# Fitting an antibody around a histidine

A histidine sits where a loop runs into a helix in a GerMN domain-containing protein from Nonomuraea, and both chains of our starting antibody Fv reach for it.

Target: MALMFPQASGHPVKVYFPTDGNYPPQLAAAKRVSPDLGLARFVVQQFVAGPTKAERRRGMFSNFKLIGPSDCGGDFQITIKQETARVRFCRTAYGPGHLGDAVIIYALKANLTQFPSIKKAVLADKDNRCLFSQADVSVC

Starting design: VH: QVQLQQPGAELVKPGASVKVSCKASGYISTSYLLYWVKQRPGQGLEWIGRIILFLDFINYNQKFKGKATLTVDKSSSTAYMQLSSLTSEDSAVYYCAIETYQYVNGFAYWGQGTSVTVSS VL: DIVMTQSQKFMSTSVGDRVSVTCKASQNVYNYFAWYQQKPGQSPKALIYSATNRLSGVPDRFTGSGSGTDFTLTISNVQSEDLAEYFCQQLSGSSVTFGAGTKLELK

Co-folded model of the target and the binder:
Amino acid sequence: MALMFPQASGHPVKVYFPTDGNYPPQLAAAKRVSPDLGLARFVVQQFVAGPTKAERRRGMFSNFKLIGPSDCGGDFQITIKQETARVRFCRTAYGPGHLGDAVIIYALKANLTQFPSIKKAVLADKDNRCLFSQADVSVC
Amino acid sequence: QVQLQQPGAELVKPGASVKVSCKASGYISTSYLLYWVKQRPGQGLEWIGRIILFLDFINYNQKFKGKATLTVDKSSSTAYMQLSSLTSEDSAVYYCAIETYQYVNGFAYWGQGTSVTVSS
Amino acid sequence: DIVMTQSQKFMSTSVGDRVSVTCKASQNVYNYFAWYQQKPGQSPKALIYSATNRLSGVPDRFTGSGSGTDFTLTISNVQSEDLAEYFCQQLSGSSVTFGAGTKLELK
């Protein structure tokens, strides 16, 4: 009998979603598997995709929407320099408004800073303004 | 179930100041935005300023900078608006109102208003 | 400043009618928009938040629609208690402005 060592086909990672509407929100971890080592990119992709139906039944939610055409060929761009992750969304970003927008910003930053190599996260909209600057609750 | 309690009326002299309270009661999170709104008789609504409690931040309508000063006592859930150097133009009903997470982008709850009368 | 324009200051209607109150913003306000009802001697009452969502307890004959710059409050099957003044509001960015109001009166 030939013995083969199975190759790992994915990389386990946690994606955090809010479970209440307070600020700062309580967050719960959704378990996902990344196909590659781009874990910071993957968690942003998964946050944009949102919780599954099962995760929503456990109280996880996201009201973050990307709508309309992209100006970069995808949903967002991410760069990491000097322990800072910078994410620019390439489509129009919508949130539920004011406090709900602040909750989304907090959760996205928490997802990025879960990685030891990322100490700070900066989130920008399509126009390179602070994400949800129109809500006057955003922090760049 | 959320209620905002304001005094009904304040009679004040020109040149004086008045401090109007707004006490929040009922079930609300500490994560809300509190607004002050002016309405003169037979006229529309004019925003004065807001307190963003979860950021400890206050911003004003430029027209009311120097006229209105907003403060909050979080321990008593009471917001205050002080109007200074009162003139007859300041005679109005003043409302407090709040925006909550459940009803974002709207003033879901309003006080009953405080009628400020500036009279010599 | 963002100007909110309600072009009709008065609208006459009858019980059972369908009426639409319009509001235009001078620039994009996204869904940072609400509708209020005010009766004489009372504080404003929120009807619609986030442009399209009814608050709890608001009858389903009230419908908010639109986004961006053009907004409409539709009252189907108008009732006598709907005779009031209606204000639109934007709360985008660091400012809040209201429309001048539309008074709905019985014909």

Nothing here is measured; every structure and outcome is computed. Numbering is sequential along each chain. Antibody residues carry VH or VL, and all others belong to the target. Each step alters the template, the best design so far, and is compared with it.

## The CDR3 loops and CDR-H2

Q: Step 1 changes VH Tyr101 to Trp and VL Leu91 to Asn. The CDR-H3 tyrosine rests against Gly21, Phe61, Leu99 and Gly100; the CDR-L3 leucine touches His98 and hydrogen-bonds to it through its own backbone. Is predicted binding increased, decreased or unchanged?

A: Decreased, so the template stays. The variant has no reliable pose to show which change is responsible.

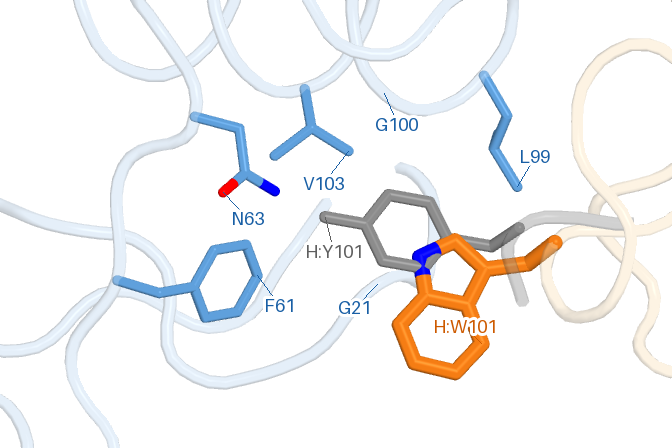
VH Tyr101 to Trp near Gly21, Phe61 and Leu99, with the old side chain gray, the new one orange and target residues blue. Here and below, any dashes link polar atoms that lie close in one sampled model; the text follows the consensus of the predictions, so the two can differ.

Q: Step 2 pairs VH Tyr101 to Trp with VH Phe57 to Leu, replacing a CDR-H2 ring that grazes Asp136. True or false: predicted binding weakens?

A: False, it is predicted to strengthen, and both changes enter the template. The tryptophan keeps the tyrosine's partners, VH Leu57 makes no lasting contact, and VH Leu55 now reaches Tyr23. The larger indole may cover its patch better, though neither change can claim the credit alone. Suspicion for step 1 shifts toward VL Asn91.

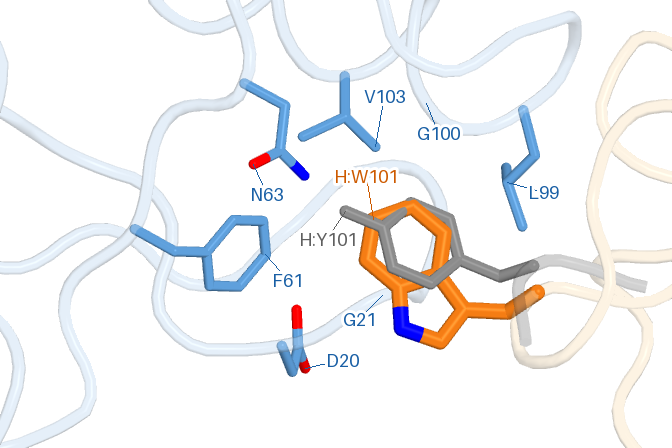
VH Tyr101 to Trp among Gly21, Phe61, Leu99 and Gly100.

Q: Step 3 changes VH Phe54 to Leu and VL Leu91 to Ser. The CDR-H2 phenylalanine lies against Tyr23, Leu99 and Val137, and the old leucine against His98. Will this variant bind worse?

A: Yes, far worse in the prediction, and it is dropped. Both replacements offer less nonpolar surface, a plausible cost.

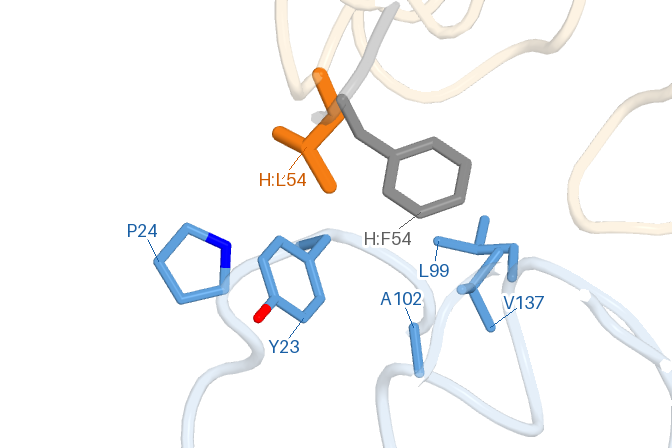
VH Phe54 to Leu, overlaid on the template pose near Tyr23, Leu99 and Val137.

Q: Step 4 changes VH Phe54 to Val and VH Leu55 to Ile, where both old residues touch Tyr23 and Val137. Does this weaken or strengthen the association?

A: It greatly weakens the modelled association, and the template holds. Beta-branched side chains keep their bulk near the backbone and may fall short of this hydrophobic patch.

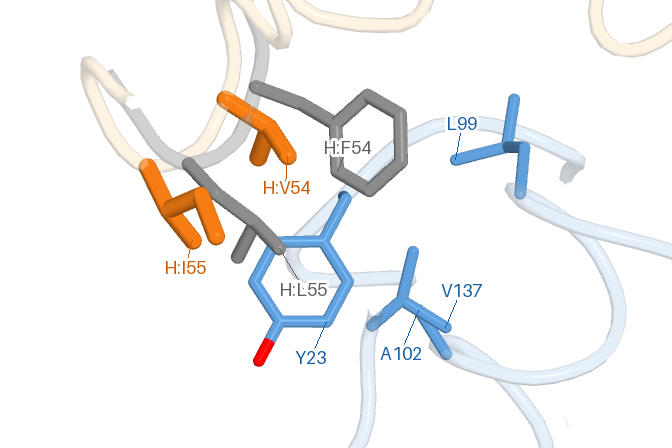
VH Phe54 to Val and VH Leu55 to Ile, overlaid on the template pose near Tyr23 and Val137.

## CDR-L1 and its partners

Q: Step 5 returns VH Trp101 to Tyr beside Phe61 and changes VL Tyr32 to Arg. That CDR-L1 tyrosine contacts Gly97, His98, Gln134 and Ala135 and hydrogen-bonds to Asp101. Would this count as affinity maturation?

A: No, predicted affinity erodes sharply, and the pair is discarded. With no trustworthy pose, contacts cannot explain the loss or assign it to either change.

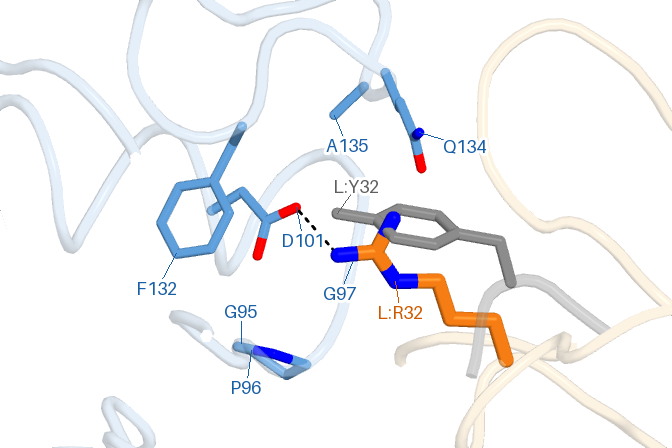
VL Tyr32 to Arg beside Gly97, Asp101 and Gln134.

Q: Step 6 changes VH Ser31 to Thr and VL Tyr30 to Glu. The CDR-H1 serine touches Asn22 and Leu99 and hydrogen-bonds to Tyr23's backbone; the tyrosine leans on Tyr94 and Gln134. Does the variant gain or lose affinity?

A: It loses a great deal of predicted affinity, so the template stands. Threonine's extra methyl may crowd the target loop, or glutamate may be a poor substitute for aromatic packing.

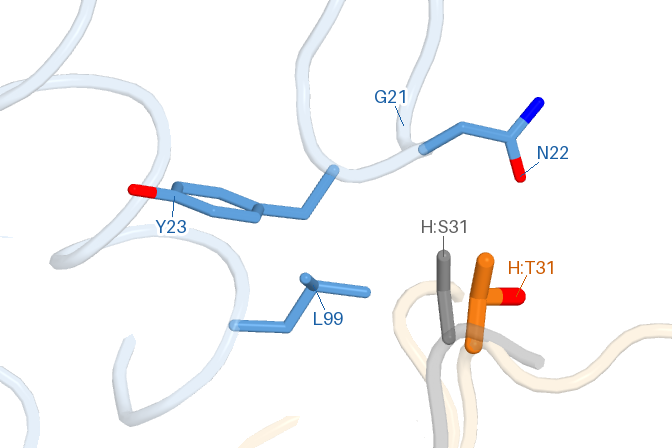
VH Ser31 to Thr, overlaid on the template pose near Asn22 and Tyr23.

Q: Step 7 combines VL Tyr32 to Arg, replacing Asp101's hydrogen-bond partner, with VL Ser92 to Phe. The CDR-L3 serine hydrogen-bonds to Gln134's backbone. Is predicted binding increased, decreased or unchanged?

A: Predicted binding is greatly increased, and both changes join the template. VL Arg32 hydrogen-bonds to Tyr94 and Gly95's backbone while lying along Pro96 and Gly97. VL Phe92 only brushes His98 and Gln134.

The whole pose shifts. VH Ser31 trades Tyr23 and Leu99 for hydrogen bonds to the Gly21 and Asn22 backbone, VH Tyr32 meets Tyr23, and VH Arg50 loses its salt bridge with Asp136. Arginine's reach and hydrogen-bond donors plausibly suit exposed backbone, but step 5 suggests any benefit depends on VH Trp101, VL Phe92 or both.

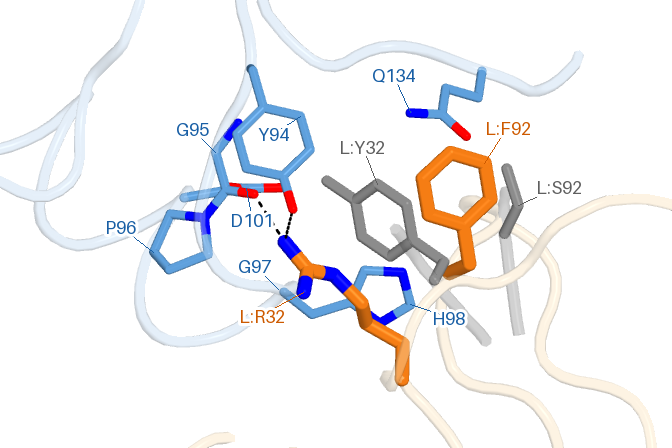
VL Tyr32 to Arg and VL Ser92 to Phe near Tyr94, Gly95, His98 and Gln134.

## Around His98

Q: Step 8 changes VH Leu53 to Lys and VH Asn105 to Arg. The leucine sits against Tyr23; the CDR-H3 asparagine skims Pro96, Gly97 and His98. True or false: this makes a weaker binder?

A: True, it is predicted to be much weaker and is set aside. Long, positively charged side chains may be hard to accommodate beside Tyr23's ring or the stretch VL Arg32 already occupies.

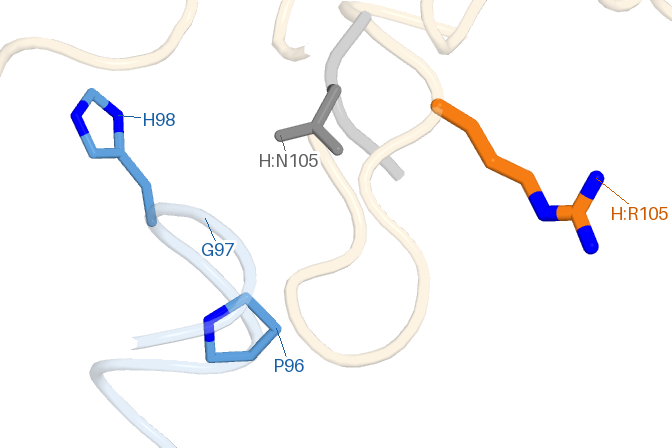
VH Asn105 to Arg, overlaid on the template pose near Pro96, Gly97 and His98.

Q: Step 9 changes VH Ser31 to Leu and VL Leu91 to Asn. The serine hydrogen-bonds to Gly21 and Asn22, the old leucine's backbone to His98. Is this variant going to bind worse?

A: Yes, computed binding is far worse, and the template stays. Leucine lacks serine's hydroxyl and may crowd the loop, though VL Asn91 is also a suspect.

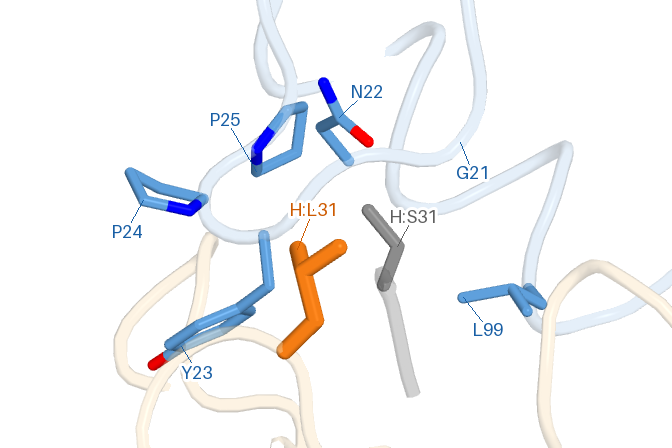
VH Ser31 to Leu, overlaid on the template pose near Gly21 and Asn22.

Q: Step 10 pairs VL Leu91 to Asn with VH Leu33 to Ile, at a CDR-H1 position touching His98 and Leu99. Does the association weaken or strengthen?

A: It weakens markedly in the model, so neither change is kept. Isoleucine preserves hydrophobicity, which points to its different shape or to the accompanying asparagine.

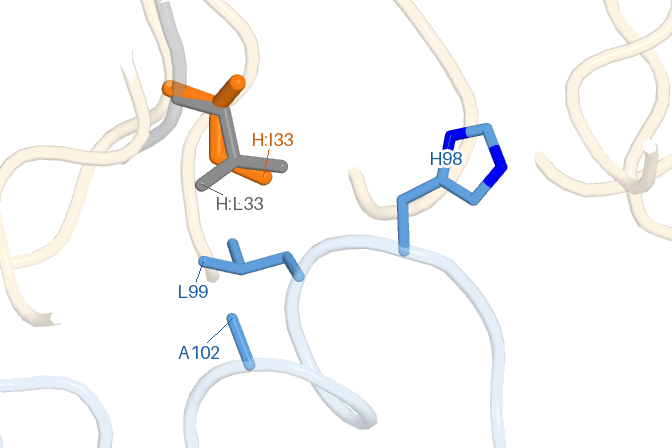
VH Leu33 to Ile, overlaid on the template pose near His98 and Leu99.

Q: Step 11 joins VL Leu91 to Asn with VH Ile52 to Val, trimming a CDR-H2 side chain that meets Ala102. Would this mature affinity?

A: No, expected affinity falls steeply, and the template holds. The lost methyl may matter, but every variant carrying VL Asn91 has lost ground. Asparagine could offer the same backbone bond, so perhaps leucine's side chain helps position CDR-L3.

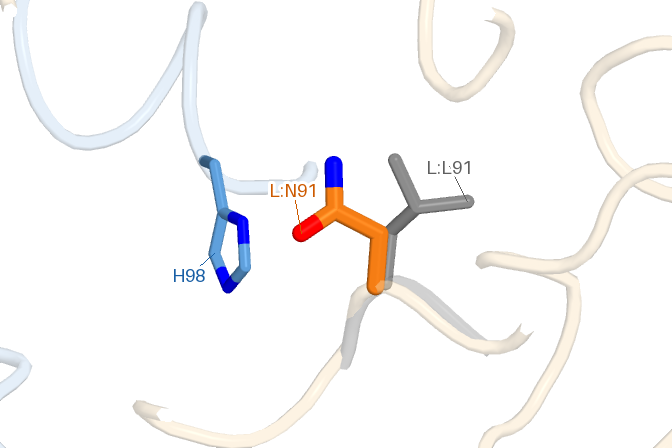
VL Leu91 to Asn, overlaid on the template pose beside His98.

Q: Step 12 changes VH Trp101 to Val and, next to His98, VL Leu91 to Tyr. The tryptophan now covers Gly21, Phe61, Leu99 and Val103. Is affinity gained or lost?

A: Lost, by a wide predicted margin, and the variant is dropped. Valine probably leaves that patch underfilled, while tyrosine may be too bulky for its position.

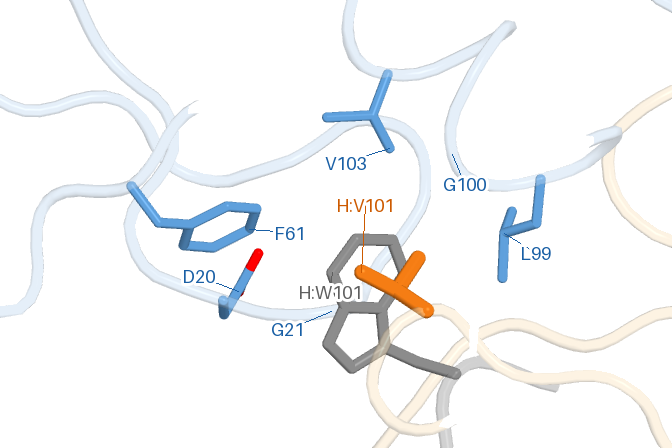
VH Trp101 to Val near Gly21, Phe61, Leu99 and Val103.

Q: Step 13 changes VH Tyr35 to Ser and VL Arg32 to Asn. The tyrosine just reaches His98; the arginine runs from Tyr94 to Gly97. Is predicted binding increased, decreased or unchanged?

A: Strongly decreased in the prediction, leaving the template in place. Asparagine is probably too short to reproduce arginine's bonds, and removing the tyrosine ring could leave a cavity within the antibody.

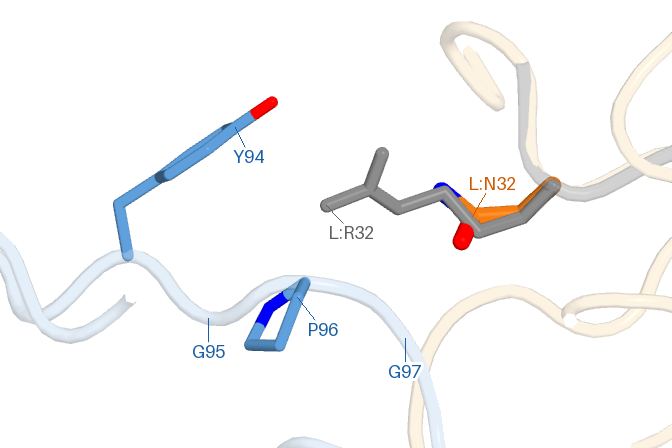
VL Arg32 to Asn, overlaid on the template pose near Tyr94, Gly95 and Pro96.

## The helix face and Tyr23

Q: Step 14 changes VH Phe54 to Gly and VH Leu55 to Ile. The ring nestles among Tyr23, Pro25, Leu99, Ala102, Val103 and Tyr106; the leucine meets Ala102, Ile105 and Tyr106. True or false: binding weakens?

A: True, predicted binding is far weaker, and the template stands. Glycine removes the side chain bridging loop and helix, a likely cost, although the isoleucine may contribute.

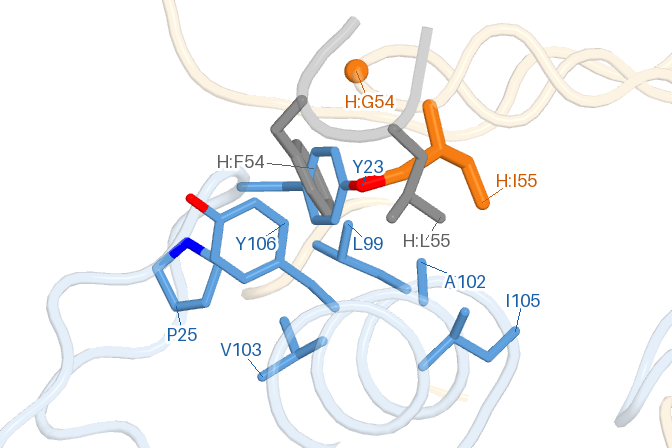
VH Phe54 to Gly and VH Leu55 to Ile near Tyr23, Ala102 and Tyr106.

Q: Step 15 changes VH Tyr32 to Gly and VH Leu55 to Lys. The tyrosine rests on Tyr23, the leucine on Ala102, Ile105 and Tyr106. Will the variant bind worse?

A: Yes, it is expected to bind much worse and is discarded. Losing an aromatic contact and putting a charge on a hydrophobic helix face could each hurt.

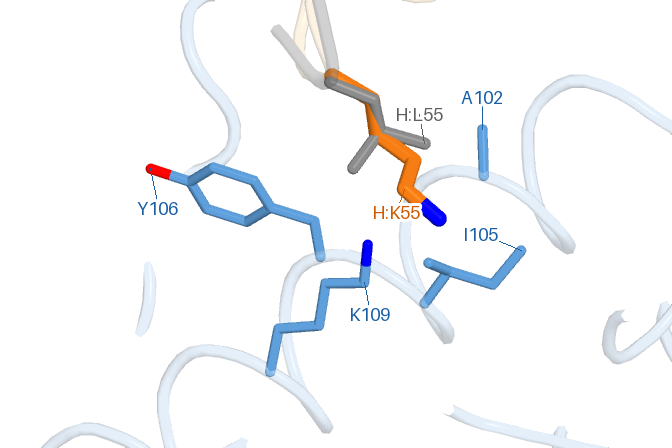
VH Leu55 to Lys, overlaid on the template pose near Ile105, Tyr106 and Lys109.

## The whole interface

The best design comes from step 7 and is predicted to bind far better than the start. It carries VH Phe57 to Leu, VH Tyr101 to Trp, VL Tyr32 to Arg and VL Ser92 to Phe.

Final design: VH: QVQLQQPGAELVKPGASVKVSCKASGYISTSYLLYWVKQRPGQGLEWIGRIILFLDLINYNQKFKGKATLTVDKSSSTAYMQLSSLTSEDSAVYYCAIETWQYVNGFAYWGQGTSVTVSS VL: DIVMTQSQKFMSTSVGDRVSVTCKASQNVYNRFAWYQQKPGQSPKALIYSATNRLSGVPDRFTGSGSGTDFTLTISNVQSEDLAEYFCQQLFGSSVTFGAGTKLELK

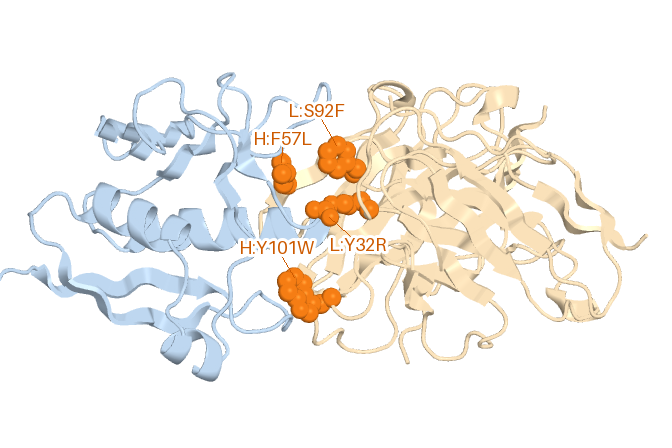
The final complex, with the target pale blue, the binder pale orange and side chains that differ from the start as orange spheres.

Because changes always come in pairs, preferences at single positions are inferences. The predictions favor large aromatics at VH 54 and VH 101, bridging the target's helix and loops, supported by aliphatic side chains at VH 33, 52, 53 and 55 and by tyrosines at VH 32 and VL 30. For exposed target backbone, they favor hydrogen-bond donors: small VH Ser31 at Gly21 and Asn22, and long VL Arg32 at Gly95, the latter in the company of VL Phe92 and VH Trp101. Beside His98, they favor keeping VL Leu91. They argue against shrinking the aromatic anchors, swapping leucines for beta-branched residues, and placing charges on the hydrophobic contacts.